# Mutations in a minibinder designed against NADH-quinone oxidoreductase subunit C

The target is bacterial NADH-quinone oxidoreductase subunit C.

Target sequence: MNTEAVFARIRALLGEEGLTFRTDVPQPDVVVTPGRLVELCAALRDDPELHFESLQQVAGVDYPADDPPRLRSTITVFSYKHGALLTVHTDVPRDNPRVPSLVALWPAAEWHERESWDLLGIVYTGHPDLRRIMLPDDWEGHPLRKDFEEKPDYQGIPTQREREWLSWQK

Starting binder: MFDELRDRFYHFAQYNKDEEFRDMYNFFSTRFQRARASGGRNSFLYRHRMHKFEEEFREYLKEHYGFDLPFDDDQ

In silico complex, binder last:
């Protein structure tokens, strides 16, 4: 099943309200409003023609220079049936970045969403245990945000080399 | 130690048709591999991350598959 067939099926199931389909980018994607994210993802996972049964990634992206400033939650899902990937983006206000959790659809989202929360500060509403997974529980701030200022130490331990590690993961 | 746990379950992940287990294994295995490739192996954050991944992996195995594996405390 090619990208255009996937998009046609999504349109047939859900219409186009709150959905933007892009094919003129390196990897075709769908931008969806937060209010329709779970509906879209349930269709992607459960529809027999789509059958995107595997969550490969959840990642946060910081756009502080946009007007208004925003964070983006990006997921990548895979269909073993079709050998196909699809990317889904949801944009939220940077000052109140709430995205519905997808743990009910893909249990692996539990860890991916915690990683995005930990590093970028996107709140995944309905997540059963949203807590840090990469950084210590008492860490202050979200280090992959573009305005993050690294403290010189963590509980007396110098942090400059630790910060290089975090930058590498970008 | 996560290396031992990863290797123990490698074949289960490769040949098991349990999609949830495969996704879980891939998440932890890739984060572990990226952490090992970094230049910060002796740092507090590296050690913290490695222990956290092992704990999460063991807890998942216990809760979802009944594998009650003891933590290695000789490290």
């Amino acid at each position: 099943m090619n990208t255009e067939a996937v998009f046609a099926r999504i349109r047939a199931l859900l219409g186009e309200e709150g959905l933007t389909f892009r094919t003129d980018v390196p990897q075709p994607d769908v931008v969806v409003t937060p209010g329709r994210l779970v509906e879209l993802c349930a269709a992607l996972r459960d529809d027999p023609e789509l059958h995107f049964e595997s969550l490969q990634q959840v990642a946060g992206v910081d756009y502080p220079a946009d007007d208004p400033p925003r964070l983006r939650s990006t997921i990548t899902v895979f269909s073993y049936k079709h050998g196909a990937l699809l990317t889904v983006h949801t944009d939220v206000p940077r000052d109140n970045p709430r995205v519905p959790s997808l743990v009910a659809l893909w249990p692996a989202a539990e860890w991916h969403e915690r990683e995005s929360w930990d590093l970028l500060g996107i709140v995944y509403t309905g997540h059963p245990d949203l807590r840090r997974i990469m950084l210590p529980d008492d860490w202050e701030g979200h280090p992959l945000r573009k305005d993050f200022e690294e403290k010189p130490d963590y509980q007396g331990i110098p942090t400059q080399r630790e910060r290089e590690w975090l930058s590498w993961q970008k | 130690m996560f290396d031992e746990l990863r290797d123990r379950f490698y074949h289960f992940a490769q040949y098991n048709k349990d999609e949830e287990f495969r996704d879980m294994y891939n998440f932890f295995s890739t984060r572990f591999q990226r952490a090992r490739a970094s230049g910060g192996r002796n740092s507090f954050l590296y050690r913290h991350r490695m222990h956290k991944f092992e704990e999460e992996f063991r807890e998942y195995l216990k809760e979802h598959y009944g594998f009650d594996l003891p933590f290695d405390d000789d490290q």

Every structure and effect described here comes from prediction, not measurement.

Round 1. Three mutations enter the binder's second helix: glutamate 19 to glutamine, methionine 24 to threonine and serine 38 to leucine. Their earlier contacts are unknown, since the starting design has no reliable placement. The variant ranks higher and becomes the running best. Gln19 lies against the target's Glu53, Ser54 and Tyr80, Thr24 meets Trp111, and Leu38 grazes Trp165. Removing a negative charge beside Glu53 may help, though no mutation is tested alone.

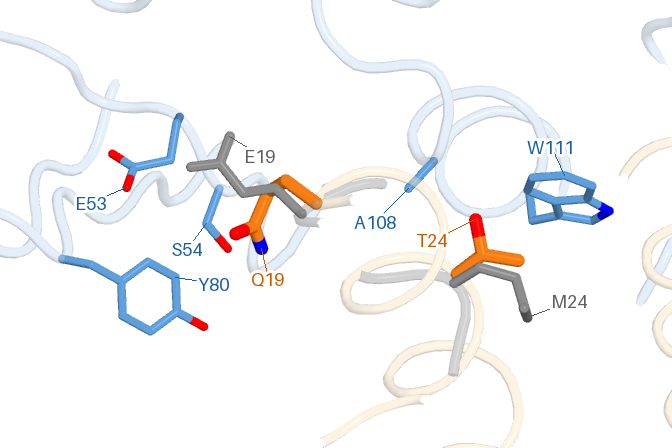
Glutamate 19 to glutamine and methionine 24 to threonine, with old side chains gray, new ones orange, and target residues including Glu53, Tyr80 and Trp111 blue. Here and below, any dashes link polar atoms that lie close in one sampled model; the discussion ignores those that don't recur across predictions.

Round 2. In the binder's third helix, phenylalanine 53 to leucine replaces a ring resting on the target's Met134. The mutation is predicted to boost binding and is kept. Leu53 contacts the target's Ile133 instead, suggesting that a smaller aliphatic group fits this hydrophobic stretch of loop better.

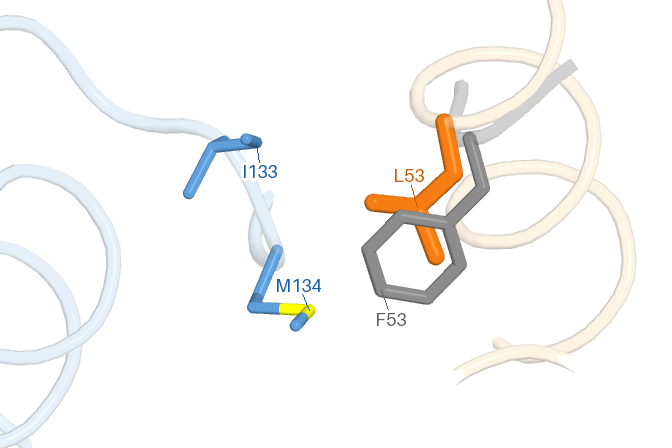
Phenylalanine 53 to leucine, beside target Ile133 and Met134.

Round 3. The third helix takes glutamate 56 to arginine and tyrosine 60 to glutamate. Glu56 forms salt bridges with the target's Arg114 and Arg131 and touches Ile133, while Tyr60 leans on Trp111. The pair comes out far behind in the prediction and is dropped. No dependable binding arrangement remains. Repulsion between arginines and lost aromatic packing are both plausible causes.

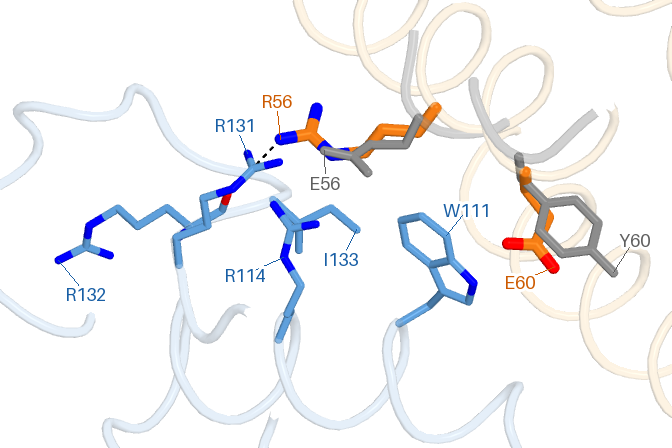
Glutamate 56 to arginine and tyrosine 60 to glutamate, near target Trp111, Arg114 and Arg131.

Round 4. Phenylalanine 44 to glutamate accompanies glutamate 56 to asparagine, both in the third helix. Phe44 touches the target's Tyr154 and Ile157, and Glu56 pairs with Arg114 and Arg131. This design ranks higher and is carried forward. Asn56 hydrogen-bonds to the target's Arg114 and meets Trp111 and Ile133, while binder Glu44 and Leu45 contact Ile157. A neutral hydrogen-bonding group apparently suffices at 56, although either mutation could supply the gain.

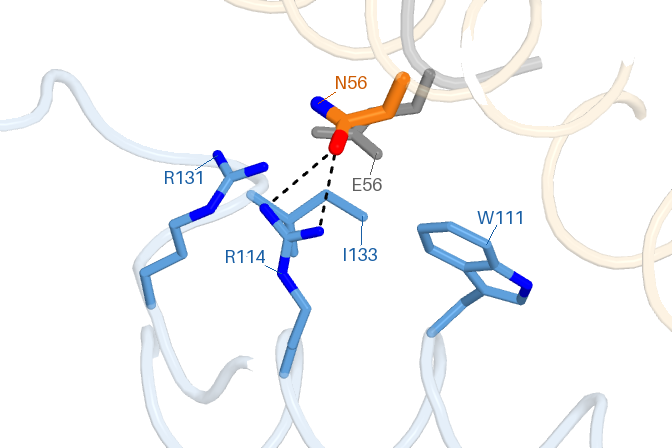
Glutamate 56 to asparagine, among target Trp111, Arg114, Arg131 and Ile133.

Round 5. The same helix receives leucine 45 to phenylalanine and arginine 49 to leucine. Leu45 touches the target's Pro136, Trp139, Tyr154, Ile157 and Glu162, while Arg49 contacts Met134 and Trp165 and pairs with Glu162. The variant comes out ahead in the prediction, becoming the running best. Phe45 settles among the target's Leu135, Pro136, Arg161, Glu164 and Trp165, and Leu49 against Met134 and Trp168. Binder Ser43 and Tyr46 gain hydrogen bonds to Glu164. Better hydrophobic packing probably outweighs the lost salt bridge.

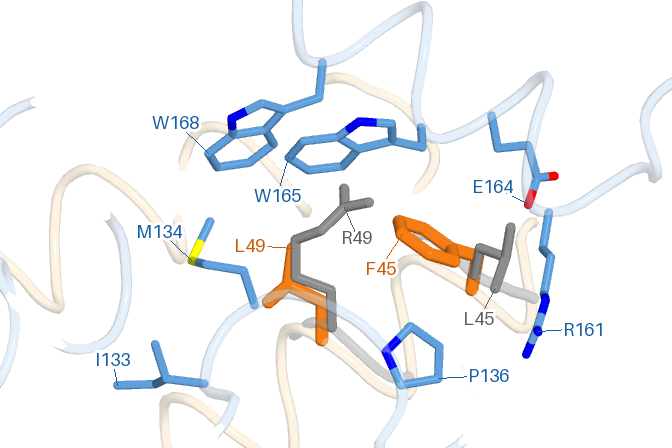
Leucine 45 to phenylalanine and arginine 49 to leucine, with target Met134, Pro136, Trp165 and Trp168.

Round 6. Histidine 48 to methionine joins phenylalanine 57 to leucine in the third helix. His48 only brushes the target's Pro136, and Phe57 has no persistent target contact. Predicted binding diminishes sharply, and the pair is discarded. Met48 reaches the target's Pro136 and Tyr154, but the binder shifts, and its Arg34 and Ser43 lose hydrogen bonds to Trp168 and Glu164. Leu57 stays off the target, so any effect it has is presumably indirect.

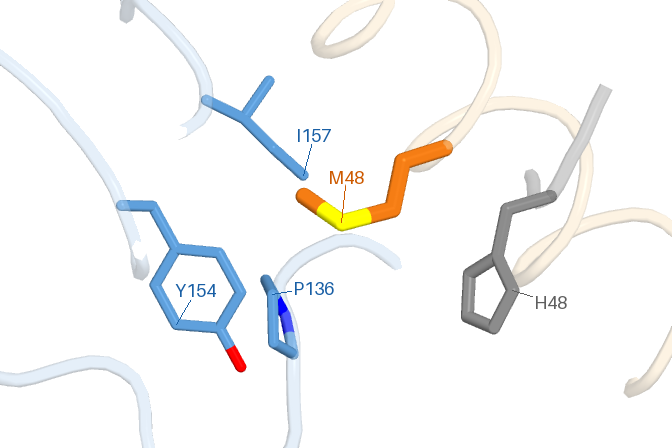
Histidine 48 to methionine, near target Pro136, Tyr154 and Ile157.

Round 7. The second helix takes glutamine 19 to alanine and arginine 31 to aspartate. Gln19 rests on the target's Glu53, Ser54 and Tyr80, while Arg31 forms a salt bridge with Glu115 and lies against Met134 and Trp168. The variant ranks far lower and is set aside. Its placement becomes uncertain. Aspartate would likely repel Glu115, and alanine gives up packing, so either may contribute.

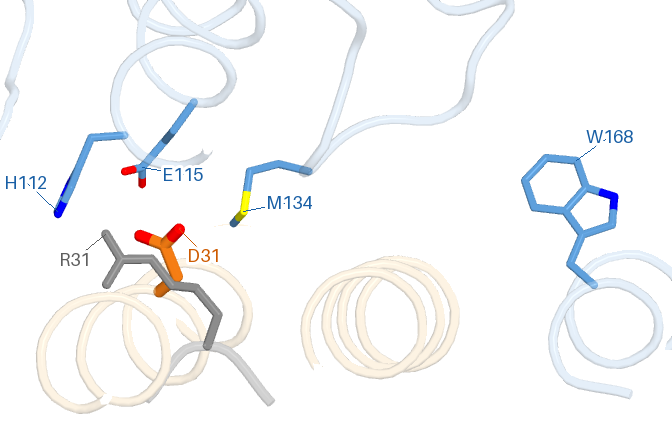
Arginine 31 to aspartate, near target Glu115, Met134 and Trp168.

Round 8. Arginine 34 to glutamine, in the second helix, comes with phenylalanine 45 to methionine. Arg34 rests on the target's Trp168 and hydrogen-bonds to its backbone, and Phe45 occupies the site between Pro136 and Trp165. The prediction puts this pair far behind, and it is not kept. Gln34 merely grazes the target's Gln169, Met45 moves to Ile157 and Glu162, and the binder's hydrogen bonds to Glu164 disappear. Both mutations seem to loosen the hold on this target helix.

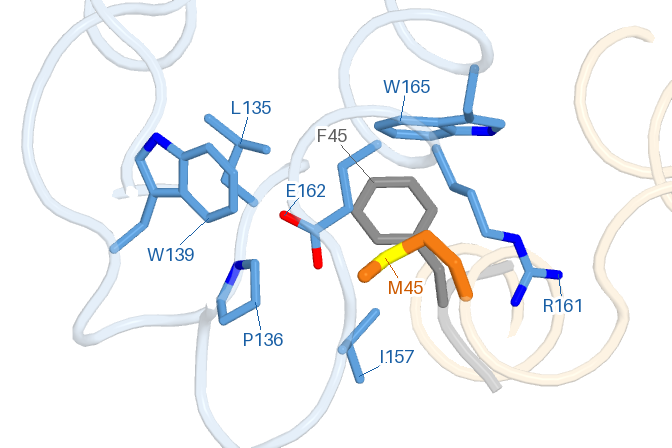
Phenylalanine 45 to methionine, with target Pro136, Ile157, Glu162 and Trp165.

Round 9. Phenylalanine 45 to leucine, alone, removes the ring that contacts the target's Leu135, Pro136, Arg161, Glu164 and Trp165. It is predicted to diminish binding greatly, so phenylalanine stays. Like methionine, leucine moves to the target's Ile157 and Glu162, and binder Arg34, Leu38 and Ser43 lose contacts with Trp168 or Glu164. Hydrophobicity seems insufficient here without the ring's size and flat shape.

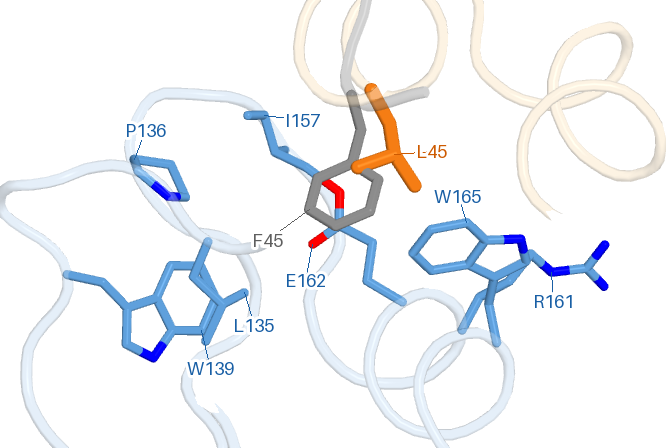
Phenylalanine 45 to leucine, with target Pro136, Ile157, Glu162 and Trp165.

Round 10. Arginine 41 to lysine, in a binder loop, joins histidine 48 to methionine and histidine 51 to arginine in the third helix. Of these, only His48 has even a light contact, with the target's Pro136. The trio ranks lower and is dropped. Met48 meets the target's Tyr154 and Ile157, while Lys41 and Arg51 find no lasting partner. Binder Phe45 loses Leu135 and Pro136, which may explain the decline.

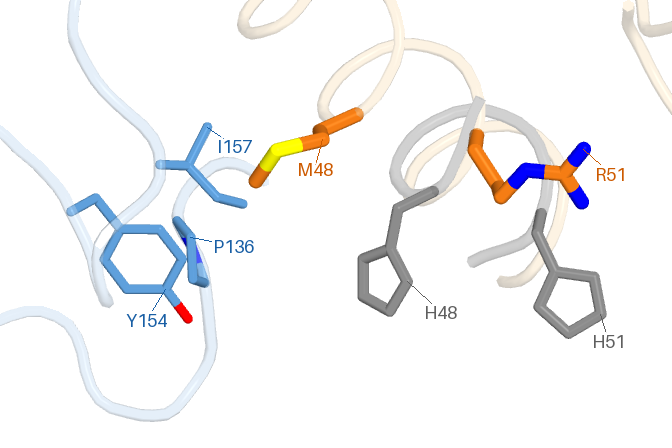
Histidine 48 to methionine and histidine 51 to arginine, with target Pro136, Tyr154 and Ile157.

Round 11. Threonine 24 to glutamate and phenylalanine 28 to leucine, in the second helix, accompany phenylalanine 45 to methionine. Thr24 and Phe28 touch the target's Trp111, Phe28 also meets Ile133, and Phe45 sits against Pro136 and Trp165. The design falls far behind in the prediction and is discarded. It has no reliable placement, perhaps because two hydrophobic patches are disturbed at once.

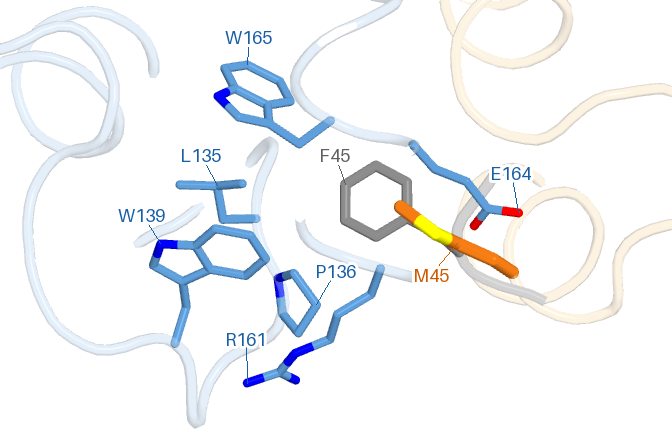
Phenylalanine 45 to methionine, overlaid on the running best's pose near target Pro136 and Trp165.

Round 12. Tyrosine 25 to lysine alters a second-helix residue with no consistent target contact. The variant ranks lower, so tyrosine is retained. Lys25 also stays clear of the target, yet binder Phe45 loses Pro136 and Glu164 while Lys52 gains packing on Met134 and Leu135. Local contacts do not explain the result; the tyrosine may support the binder's fold.

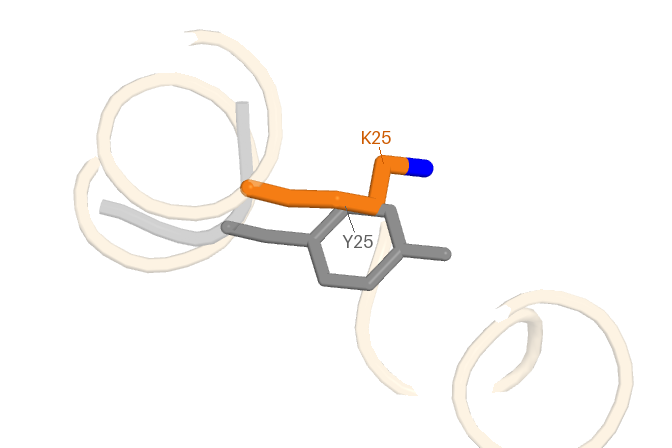
Tyrosine 25 to lysine, with no target residue near enough to draw.

Round 13. Aspartate 23 to proline and arginine 31 to lysine, in the second helix, join lysine 52 to valine in the third. Asp23 hydrogen-bonds to the target's Ser54 and the Leu55 backbone, Arg31 pairs with Glu115, and Lys52 binds Asp137 and the Leu135 backbone. Predicted binding drops steeply, and all three are rejected. The model offers no convincing complex. Proline may distort the helix and valine cannot make lysine's polar bonds, so the effect of Lys31 remains unclear.

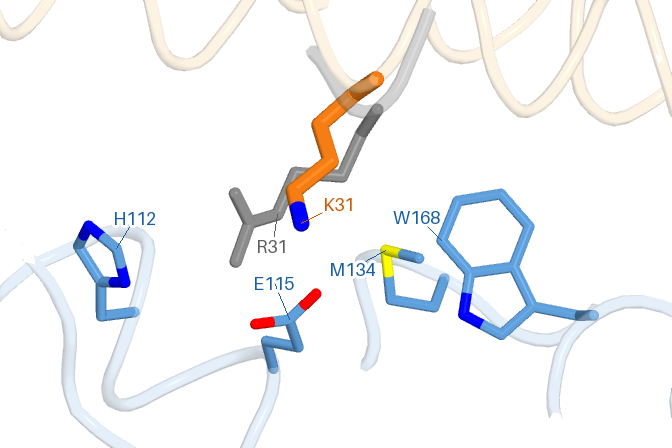
Arginine 31 to lysine, overlaid on the running best's pose near target Glu115, Met134 and Trp168.

Round 14. Histidine 48 to methionine now appears alone, replacing the light touch on the target's Pro136. It comes out behind in the prediction and is not adopted. Met48 contacts the target's Ile157, while binder Arg34 loses its bond to Trp168 and Ser43 its bond to Glu164. In all three Met48 variants, methionine reaches Tyr154 or Ile157 and the Ser43 bond breaks, suggesting that it draws the binder off its better position.

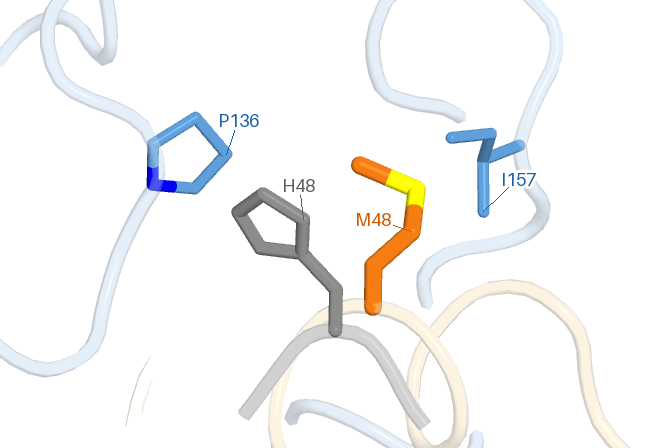
Histidine 48 to methionine, near target Pro136 and Ile157.

Round 15. The second helix receives glutamate 20 to arginine and phenylalanine 27 to threonine. Glu20 touches the target's Pro107, and Phe27 nestles among Trp111, His112, Glu115 and Ile133. This pair ranks far lower and is set aside. No trustworthy placement emerges. Threonine is probably too small to replace the ring, though the charge reversal may also matter.

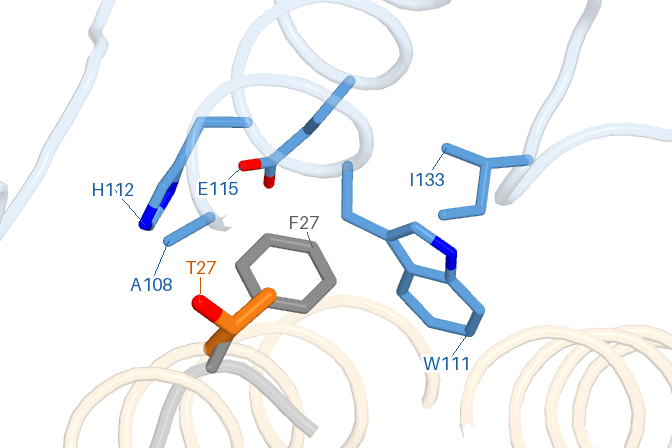
Phenylalanine 27 to threonine, among target Trp111, His112, Glu115 and Ile133.

Round 16. Phenylalanine 27 to leucine pairs with leucine 38 to arginine in the same helix. Phe27 fills the site beside the target's Trp111 and His112, and Leu38 rests on Trp168. The mutations are predicted to diminish binding severely and are dropped. The binder's position is again uncertain. Both replacements of Phe27 point toward a need for its ring, but neither is tested alone.

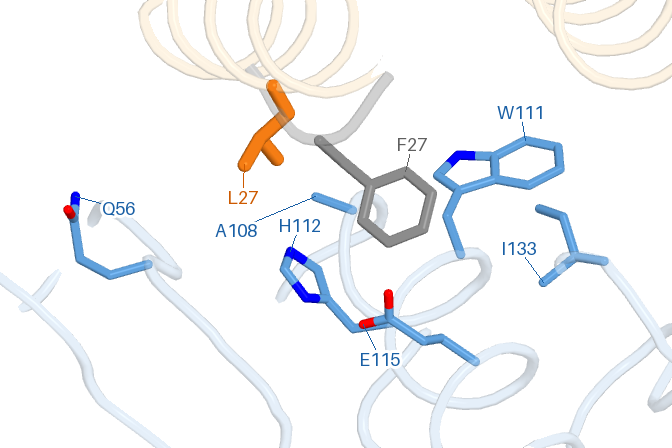
Phenylalanine 27 to leucine, overlaid on the running best's pose near target Trp111, His112 and Ile133.

The best design overall is that of round 5, which also carries the mutations of rounds 1, 2 and 4. It ranks far higher than the start, and its interface is predicted with confidence.

Final binder: MFDELRDRFYHFAQYNKDQEFRDTYNFFSTRFQRARALGGRNSEFYRHLMHKLEENFREYLKEHYGFDLPFDDDQ

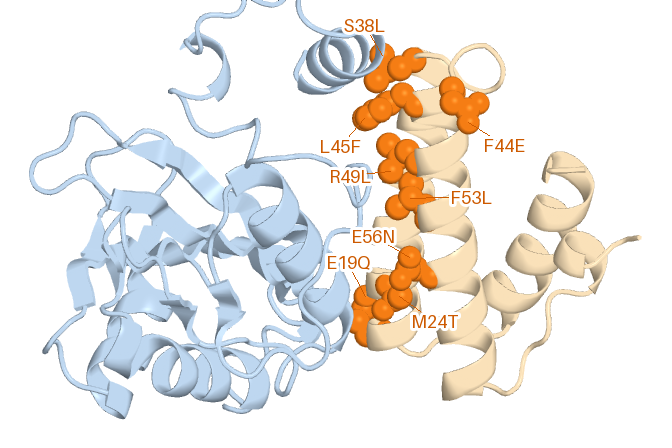
The final complex, with the target pale blue, the binder pale orange and side chains that differ from the start as orange spheres.

The predictions favor a binder that covers two hydrophobic patches. Binder Phe27, Phe28, Thr24 and Tyr60 gather around the target's Trp111. Binder Phe45, the best-supported single choice, sets an aromatic ring between Pro136 and Trp165, while Leu38 and Leu49 cover nearby Trp168. Leucine is also preferred to phenylalanine at binder position 53.

Around these patches, the predictions favor matched polar groups: binder Arg31 for the target's Glu115, Lys52 for Asp137, neutral Gln19 beside Glu53, and hydrogen bonds from Asp23 to Ser54, Asn56 to Arg114, Arg34 to the Trp168 backbone, and Ser43 and Tyr46 to Glu164. They disfavor leucine or methionine at binder position 45, methionine at 48 and lysine at 25. Combined mutations also caution against shrinking the other interface rings, putting proline in the second helix, and placing like charges opposite the target's Glu115 or Arg114.